# Changing a nanobody against a peptidase M15C domain-containing protein

Target, a bacterial peptidase M15C domain-containing protein: MPLFNKKNIVRFLTLAASFLIAVTTKATPDNALANLKTAYPDFIKKVSHRYIFWKDGTILPLRITPNGSGPVDNDDDGRVRYEYLFRKMYGNSRDEVEKNLVIIYWMPHVYGKRYPLQVTRINGVDKRLMRVSAALEKLPRTFYKYVKNPQGTYCWRNIAHTYRLSTHSFGTTIDINRKYSDYWQWDLEKTGRKISETAPVKYRNRIPLNIVRIFQQNGFIWGGDWEHYDTMHFEYRPELATA

Starting nanobody, numbered sequentially along its chain: QVQLVESGGGSVQAGGSLRLSCAASGNTSNLRVMGWFRQAPGKEREGVAALRLISEITYYADSVKGRFTVSLDNAKNTVYLQMNSLKPEDTALYYCAARGRGLLYGPLDPGAYPYWGQGTQVTVSA

Backbone model:
């Protein structure tokens, strides 16, 4: 049974109401709710302290469970994602997502057509990423090594060792130059230590912060801010990137 | 645990400036965001400015944009709030707050922060 049809929403809302009574004093910050409508004006009609009202008439609970994923309840600074929000906006299948993809050229005044990227047109992600690209071209050329040779934007796949889709599956993310990037698991792999969500994490970052700021000014969040960091990773999350 | 100590409050005439400091100590290695909040008499606590400790990206309430600047000194585990062009409506008890990983929504939402300082008074006379 689809989780987000009218019948499931009614059942879920009953459970959510019970949990919201126990948890809502911390779960309903007004600024977070306002960010969703501002971030996604083509999809979201309004947001109350308990529900997200979509322009297509769909009503979704603001939280699935007290500890579950949601637009308000993203763990690790947005690393744990609210997948059904993305499926509803960007496409609920590979075929649906791919119909919305366009090709942009990364830093085209520096590299011409060398770096074609597939990016979704939904929510104007393509235009936002083109603005990032243009702003990066204005940096001193000594910064170009960090952002050239992007590792890709679109790939329909699950996150490794999970059943959750990668945000690369929605055409909303870019991995910049892997050569100068850092990922939390690489230190564990090099030292032979077990990879787990509870493993001690040693932070490392080589990406200049002025590059990060350019992305965040255009609605992207950075994986380098996560505890389980990924410094090559930027994803379009305007609801998380602004106050 | 984490201890936050604010300093730099005081009295100033409208148009003046103050610089608040918040020194963080204790188990600070997992902190990710620090912010400044204020509470005027009879009002709810509201977010003023916040800063991500790794990327140093800043967030400001609309009422203080262009007048206030939040900044970080990593060597001292200290966050500053430079307050310029102060107005009588800026009069409040100012709090420093910090959090680790968790909900990213509302970096200016006081409900997102488990660690708080004692507050420092800022008074702006007309």

All structures and binding effects described here come from computational prediction rather than experiment.

## Step 1: Ser55Phe/Leu103Gly/Tyr105Phe

This variant is predicted to bind far worse than the starting design. Originally, the binder's Ser55, in CDR2, hydrogen-bonds to target Asp225 and rests against Trp222. In CDR3, Leu103 meets target Asp73, and Tyr105 meets Ala32, Glu239 and Leu240. The changes remove two hydroxyls and a leucine side chain, but the variant cannot be placed reliably, so the cause is unresolved.

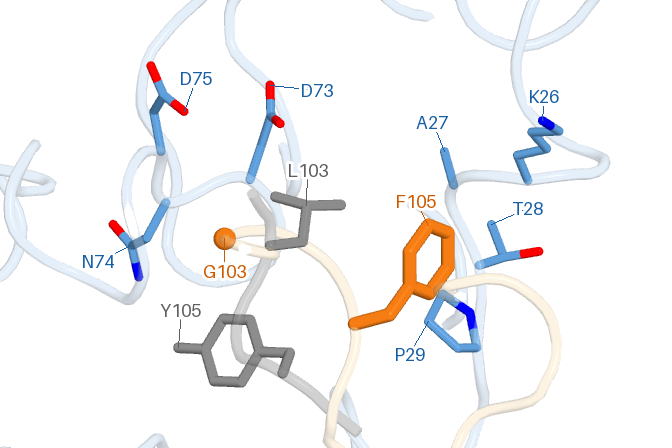
Leu103Gly and Tyr105Phe with target Pro29, Asp73 and Asn74; old side chains are gray, new ones orange and target residues blue. Dashes in these pictures mark polar contacts in a single prediction; the text follows the consensus of the predictions, so the two can differ.

## Step 2: Ile57Leu

Ile57Leu is computed to be favorable and is carried forward. Isoleucine lies against target Arg213 and Gln216 on a helix, while leucine keeps only Gln216. However, binder Ser55 gains a hydrogen bond to Gln216, and the backbone of binder Tyr60 gains one to target Asn31. Moving the side chain's branch outward may let these neighbors settle better.

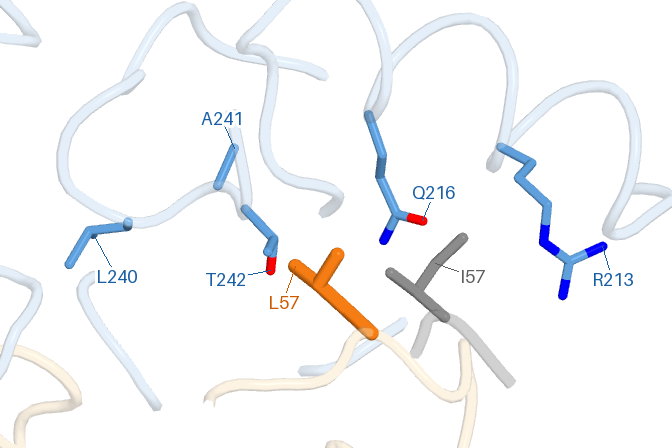
Ile57Leu with target Arg213 and Gln216.

## Step 3: Leu104Gly

With Leu104Gly the nanobody is predicted to bind better, and this becomes the running best. Leucine only grazes target Gly78 and Leu240, whereas glycine forms a backbone-to-backbone hydrogen bond with Asn74. The binder repositions, its Arg101 gaining a salt bridge to target Asp75 and its Gly102 a backbone hydrogen bond to Asp77. Glycine's flexibility probably helps CDR3 follow this acidic loop.

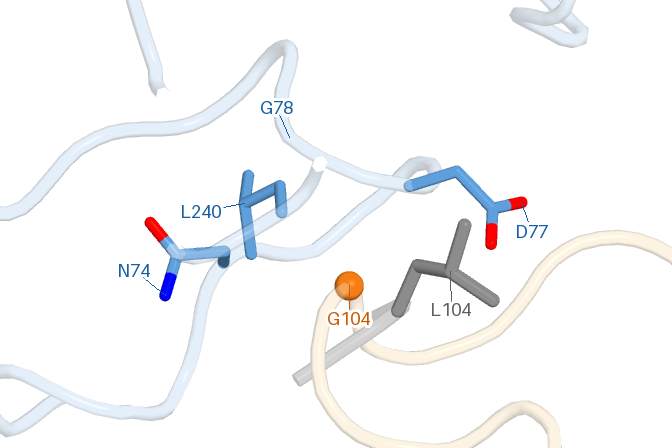
Leu104Gly with target Asn74, Asp77, Gly78 and Leu240.

## Step 4: Pro107Leu

This CDR3 change is computed to be unfavorable. Neither residue touches the target consistently, yet the binder moves, and its Arg52 and Arg99 both lose salt bridges to target Asp77. Proline restricts the backbone, so it may help hold the loop in shape here.

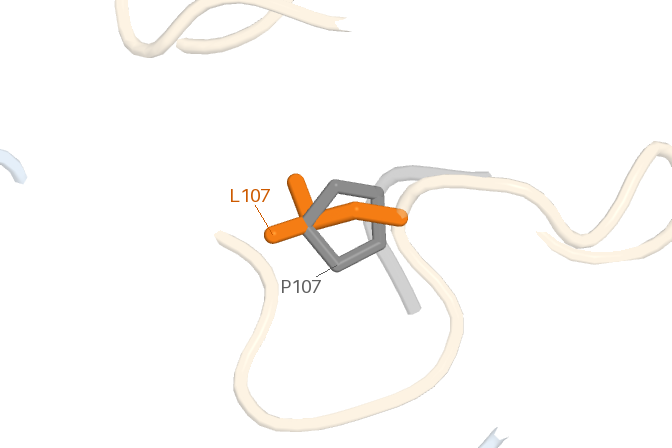
Close-up of Pro107Leu, with no target residue near enough to draw.

## Step 5: Thr58Ala

Thr58Ala is computed to be about neutral and is not kept. Threonine, in CDR2, only brushes target Thr242, and alanine has no lasting contact, so there is apparently little to lose.

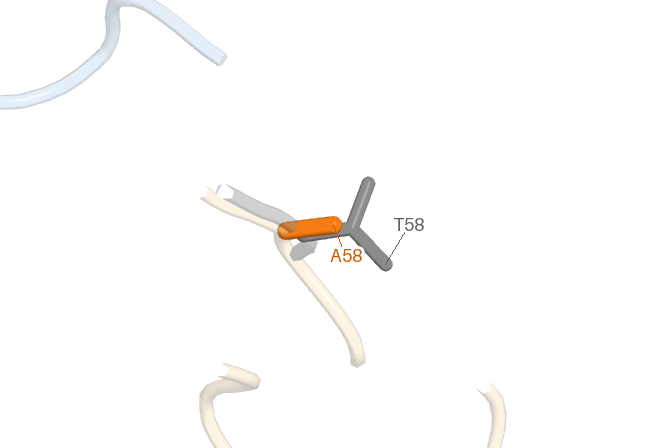
Close-up of Thr58Ala, with no target residue within drawing range.

## Step 6: Ser55Thr

The Ser55Thr variant is predicted to bind far worse. Serine hydrogen-bonds to target Gln216 and Asp225 while lying against Trp222; with threonine, no dependable binding arrangement emerges. Threonine keeps the hydroxyl and adds just a methyl group, which suggests a site too tight for a branched side chain.

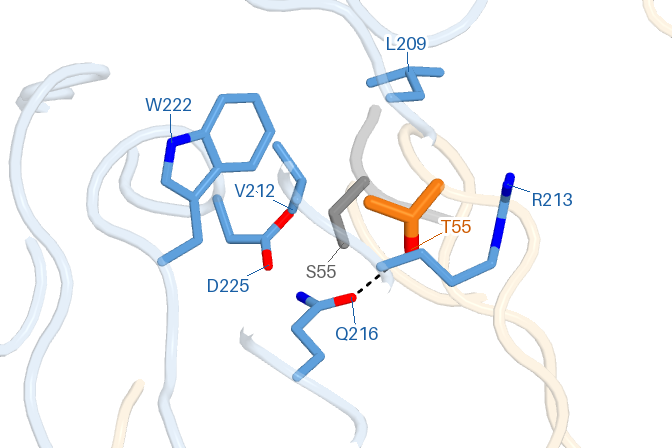
Ser55Thr with target Gln216, Trp222 and Asp225.

## Step 7: Thr58Pro/Gly106Leu/Pro107Leu

Together these changes are computed to be unfavorable. Binder position 58 stays at the fringe, Leu106 adds only a glancing contact with target Asn74, and position 107 remains unengaged. Despite some new contacts elsewhere, binder Arg99 again loses its salt bridge to Asp77, and binder Tyr59 its hydrogen bond to the target's Leu240 backbone. Those losses may outweigh the gains.

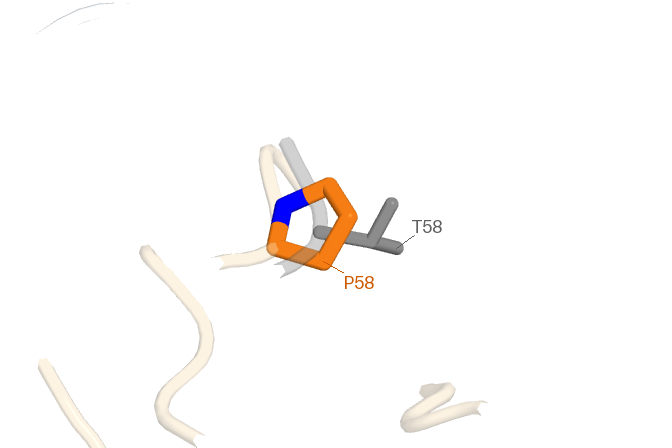
Close-up of Thr58Pro, with no target residues drawn.

## Step 8: Ser55Ala/Thr58Gln/Leu108Pro

A large unfavorable effect is computed for this combination. Binder Ala55 still meets target Trp222, but the hydrogen bonds to Gln216 and Asp225 vanish and the binder shifts. Gln58 merely skims target Arg213, and Pro108 gives up a faint contact with Asn31. The missing hydroxyl is the likeliest cause, though this step does not isolate it.

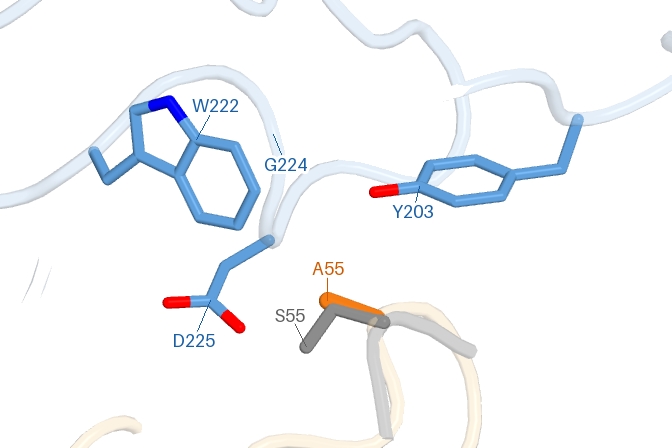
Ser55Ala with target Tyr203, Trp222 and Asp225.

## Step 9: Ile54Val/Gly102Ile/Leu108Tyr

This design is predicted to bind much worse. Binder Val54 keeps isoleucine's contacts with target Tyr203 and Trp222, and Tyr108 sits more fully against Asn31. Ile102 touches target Asn74 but lacks glycine's backbone hydrogen bonds to Asp76 and Asp77, and binder Arg99 loses Asp77 as the complex rearranges. A branched residue at 102 may keep CDR3 from lying close to the acidic loop.

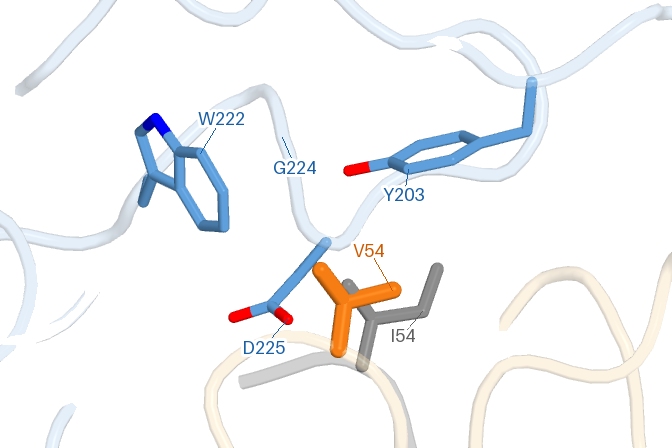
Ile54Val with target Tyr203 and Trp222.

## Step 10: Pro110Asp

Predicted binding is essentially unchanged by Pro110Asp, so the running best stands. Neither residue makes steady contact with the target, and this part of CDR3 seems to tolerate the added charge.

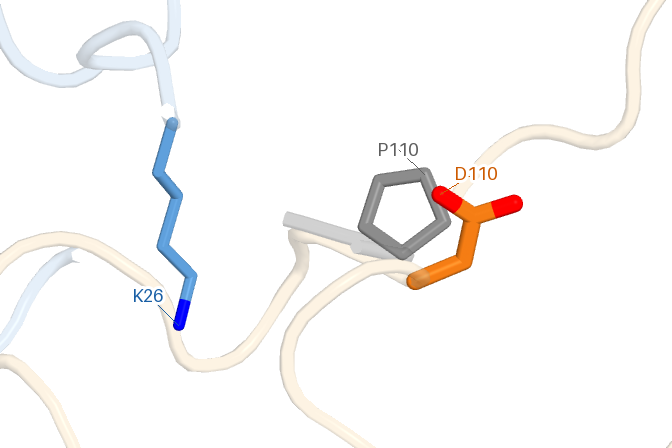
Pro110Asp with target Lys26.

## Step 11: Arg32Glu/Arg52Lys/Ser55Asn

These changes are computed to be strongly unfavorable. In the running best, binder Arg32, in CDR1, lies lightly against target residues including Asp225 and Glu227, and Arg52 forms a salt bridge with Asp77. Glutamate could be repelled there, lysine offers fewer hydrogen-bond donors, and asparagine may crowd the Ser55 site. No trustworthy complex is obtained to distinguish these explanations.

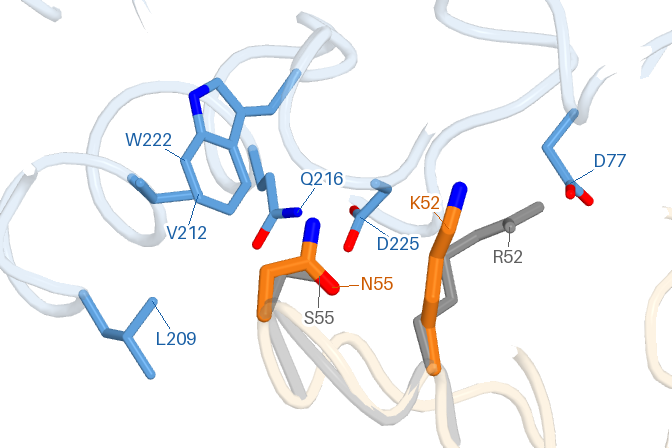
Arg52Lys and Ser55Asn with target Asp77, Gln216, Trp222 and Asp225.

## Step 12: Arg101Tyr

With tyrosine replacing Arg101, the nanobody is predicted to bind worse. Arginine forms salt bridges with target Asp75, Glu197 and Glu227, despite the nearby positive charge of Arg79. Tyrosine lies against Trp226 and Glu227 but is uncharged. This acidic patch appears to favor a positive charge over an aromatic ring.

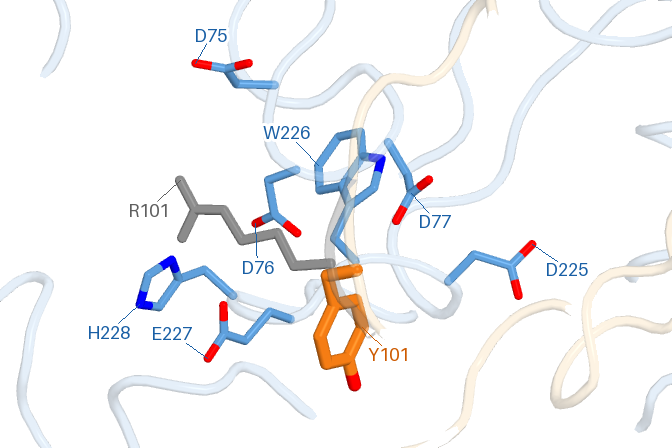
Arg101Tyr with target Asp75, Trp226 and Glu227.

## Step 13: Arg52Trp/Gly104Leu/Tyr105Leu

The combination is computed to be unfavorable. Binder Trp52 still touches target Asp225 but cannot make a salt bridge to Asp77, and Leu104 lacks glycine's backbone bond to Asn74. As the binder shifts, position 105 leaves target Leu36, Val72, Glu239 and Leu240 for a patch including Leu33, Ile64 and Tyr82. The new nonpolar contacts seem not to repay the lost polar ones.

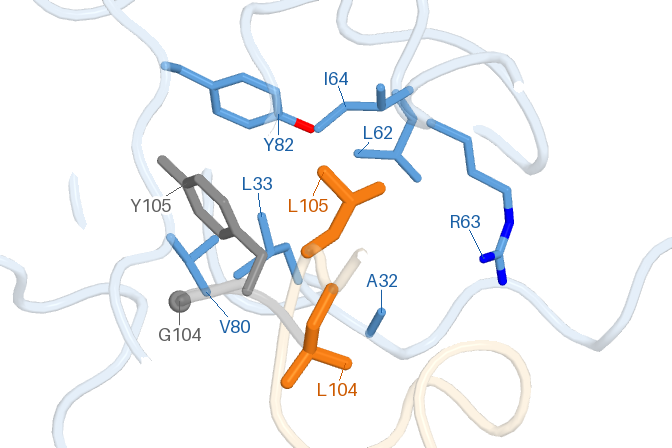
Gly104Leu and Tyr105Leu with target Leu33, Ile64, Val80 and Tyr82.

## Step 14: Ile54Met/Thr58Pro/Pro107Leu

This variant is predicted to bind better, and all three changes enter the running best. Binder Met54 keeps target Tyr203 but gives up Trp222, while Pro58 and Leu107 make no stable contacts. Binder Arg32 gains a hydrogen bond to the target's Trp226 backbone, Glu56 meets target Leu209, and Leu103 takes over Gly104's backbone bond to Asn74.

Flexible methionine may let CDR2 seat differently, but it is never tested alone. Pro107Leu is unfavorable by itself in step 4, so its effect may depend on its companions.

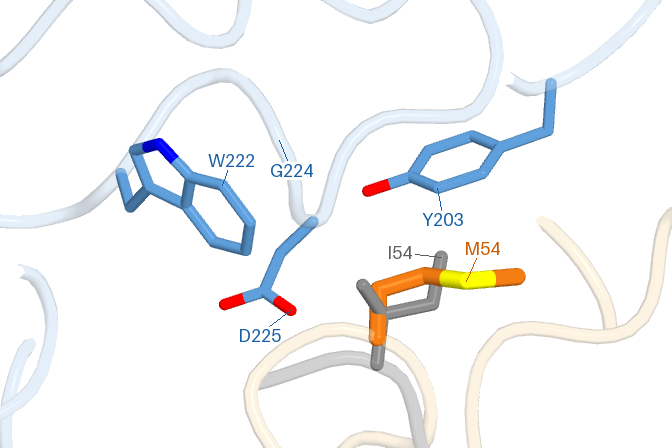
Ile54Met with target Tyr203 and Trp222.

## Step 15: Ser55Met/Arg101Met/Tyr105Arg

The resulting nanobody is predicted to bind far worse. The methionines remove binder Ser55's hydroxyl and Arg101's charge, while Arg105 brings a charge to a position that faces nonpolar target Ala32, Val72 and Leu240. Any of these could matter, and the variant's placement is too uncertain to say which.

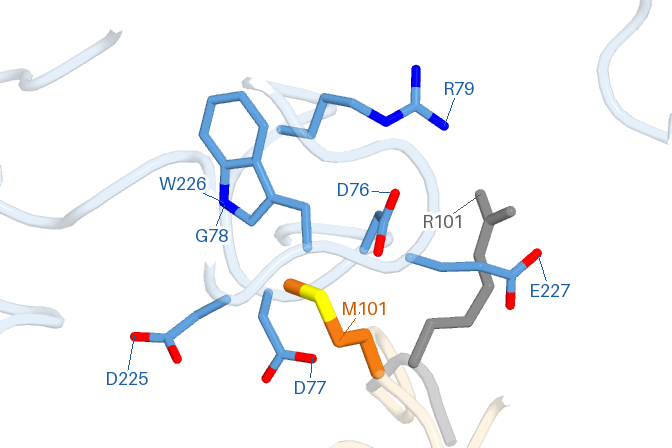
Arg101Met with target Asp76, Arg79 and Glu227.

## Step 16: Ser55Ala

On its own, Ser55Ala is computed to be strongly unfavorable. Serine's side chain hydrogen-bonds to target Gln216 and Asp225, and its backbone to Arg213 and Asp225; the alanine variant finds no convincing position. Alanine should fit, so the hydroxyl itself appears necessary. Together with Ser55Thr, this suggests the site demands both hydrogen bonding and small size.

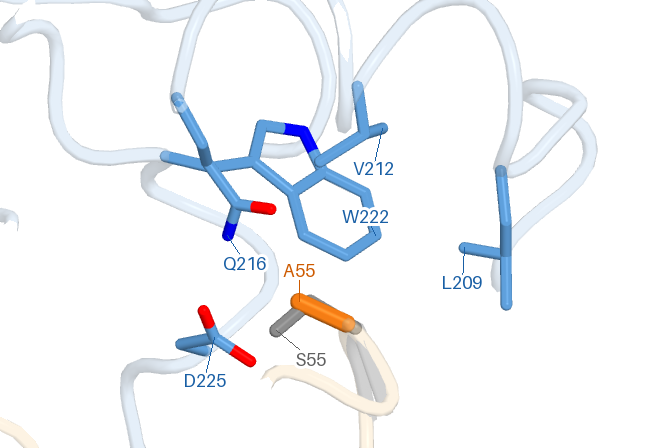
Ser55Ala with target Gln216, Trp222 and Asp225.

## Step 17: Arg32Lys/Tyr59Arg/Gly102Asn

This set is predicted to bind much worse. Binder Lys32 preserves the hydrogen bond to the target's Trp226 backbone, and Arg59 trades tyrosine's packing against Thr242 for a bond to its backbone. Asn102 keeps the backbone bond to target Asp76 but loses those to Asp77, and binder Leu103 lets go of Asp73 and Asn74. As in step 9, a side chain at 102 may disturb the loop, though neither step isolates it.

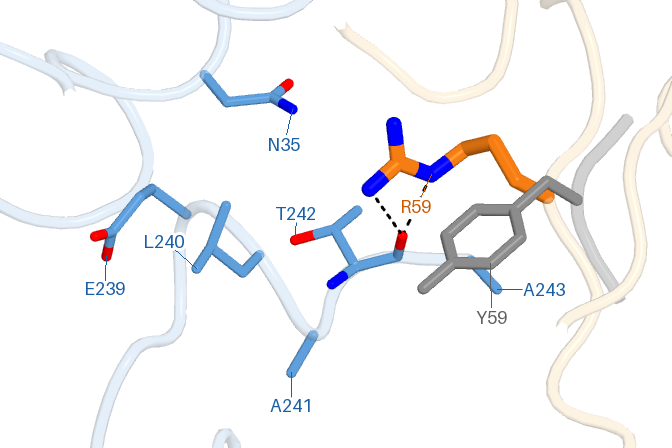
Tyr59Arg with target Thr242 and Ala243.

## What this target wants from a binder

The best design comes from step 14 and carries Ile54Met/Ile57Leu/Thr58Pro/Leu104Gly/Pro107Leu. It is predicted to bind far better than the starting nanobody, with a confidently modelled interface.

Final sequence: QVQLVESGGGSVQAGGSLRLSCAASGNTSNLRVMGWFRQAPGKEREGVAALRLMSELPYYADSVKGRFTVSLDNAKNTVYLQMNSLKPEDTALYYCAARGRGLGYGLLDPGAYPYWGQGTQVTVSA

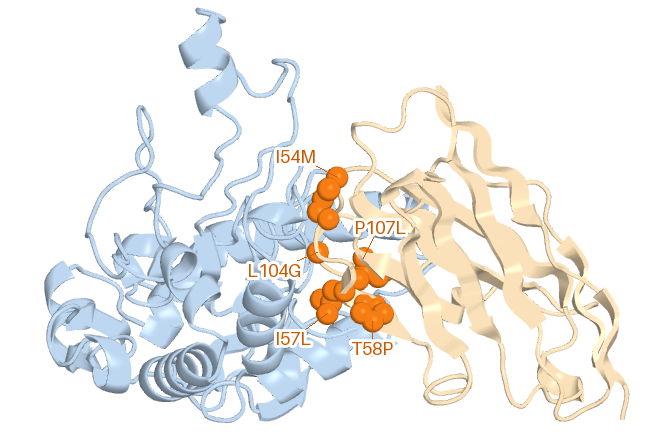
The final complex, with the target pale blue, the binder pale orange and side chains that differ from the start as orange spheres.

In CDR2, the predictions favor serine at binder position 55, small and able to hydrogen-bond to target Gln216 and Asp225. Nonpolar neighbors flank it: Met54 against target Tyr203, and Leu57 against Arg213 and Gln216.

Toward the target's acidic surface, they favor positive charge, with binder Arg52 and Arg99 pairing with Asp77 and Arg101 reaching Asp75, Glu197 and Glu227. Glycine is favored at 104, and probably at 102, apparently letting the CDR3 backbone bond to the target loop from Asn74 to Asp77. Binder Tyr105 covers a nonpolar patch, though its role is never tested alone.

The predictions argue against replacing Ser55, removing Arg101's charge, adding bulk at 102 or 104, or disturbing the salt bridges to Asp77. Binder positions 58 and 110 appear more tolerant, but position 107 shows that a residue without steady target contact can still change predicted binding.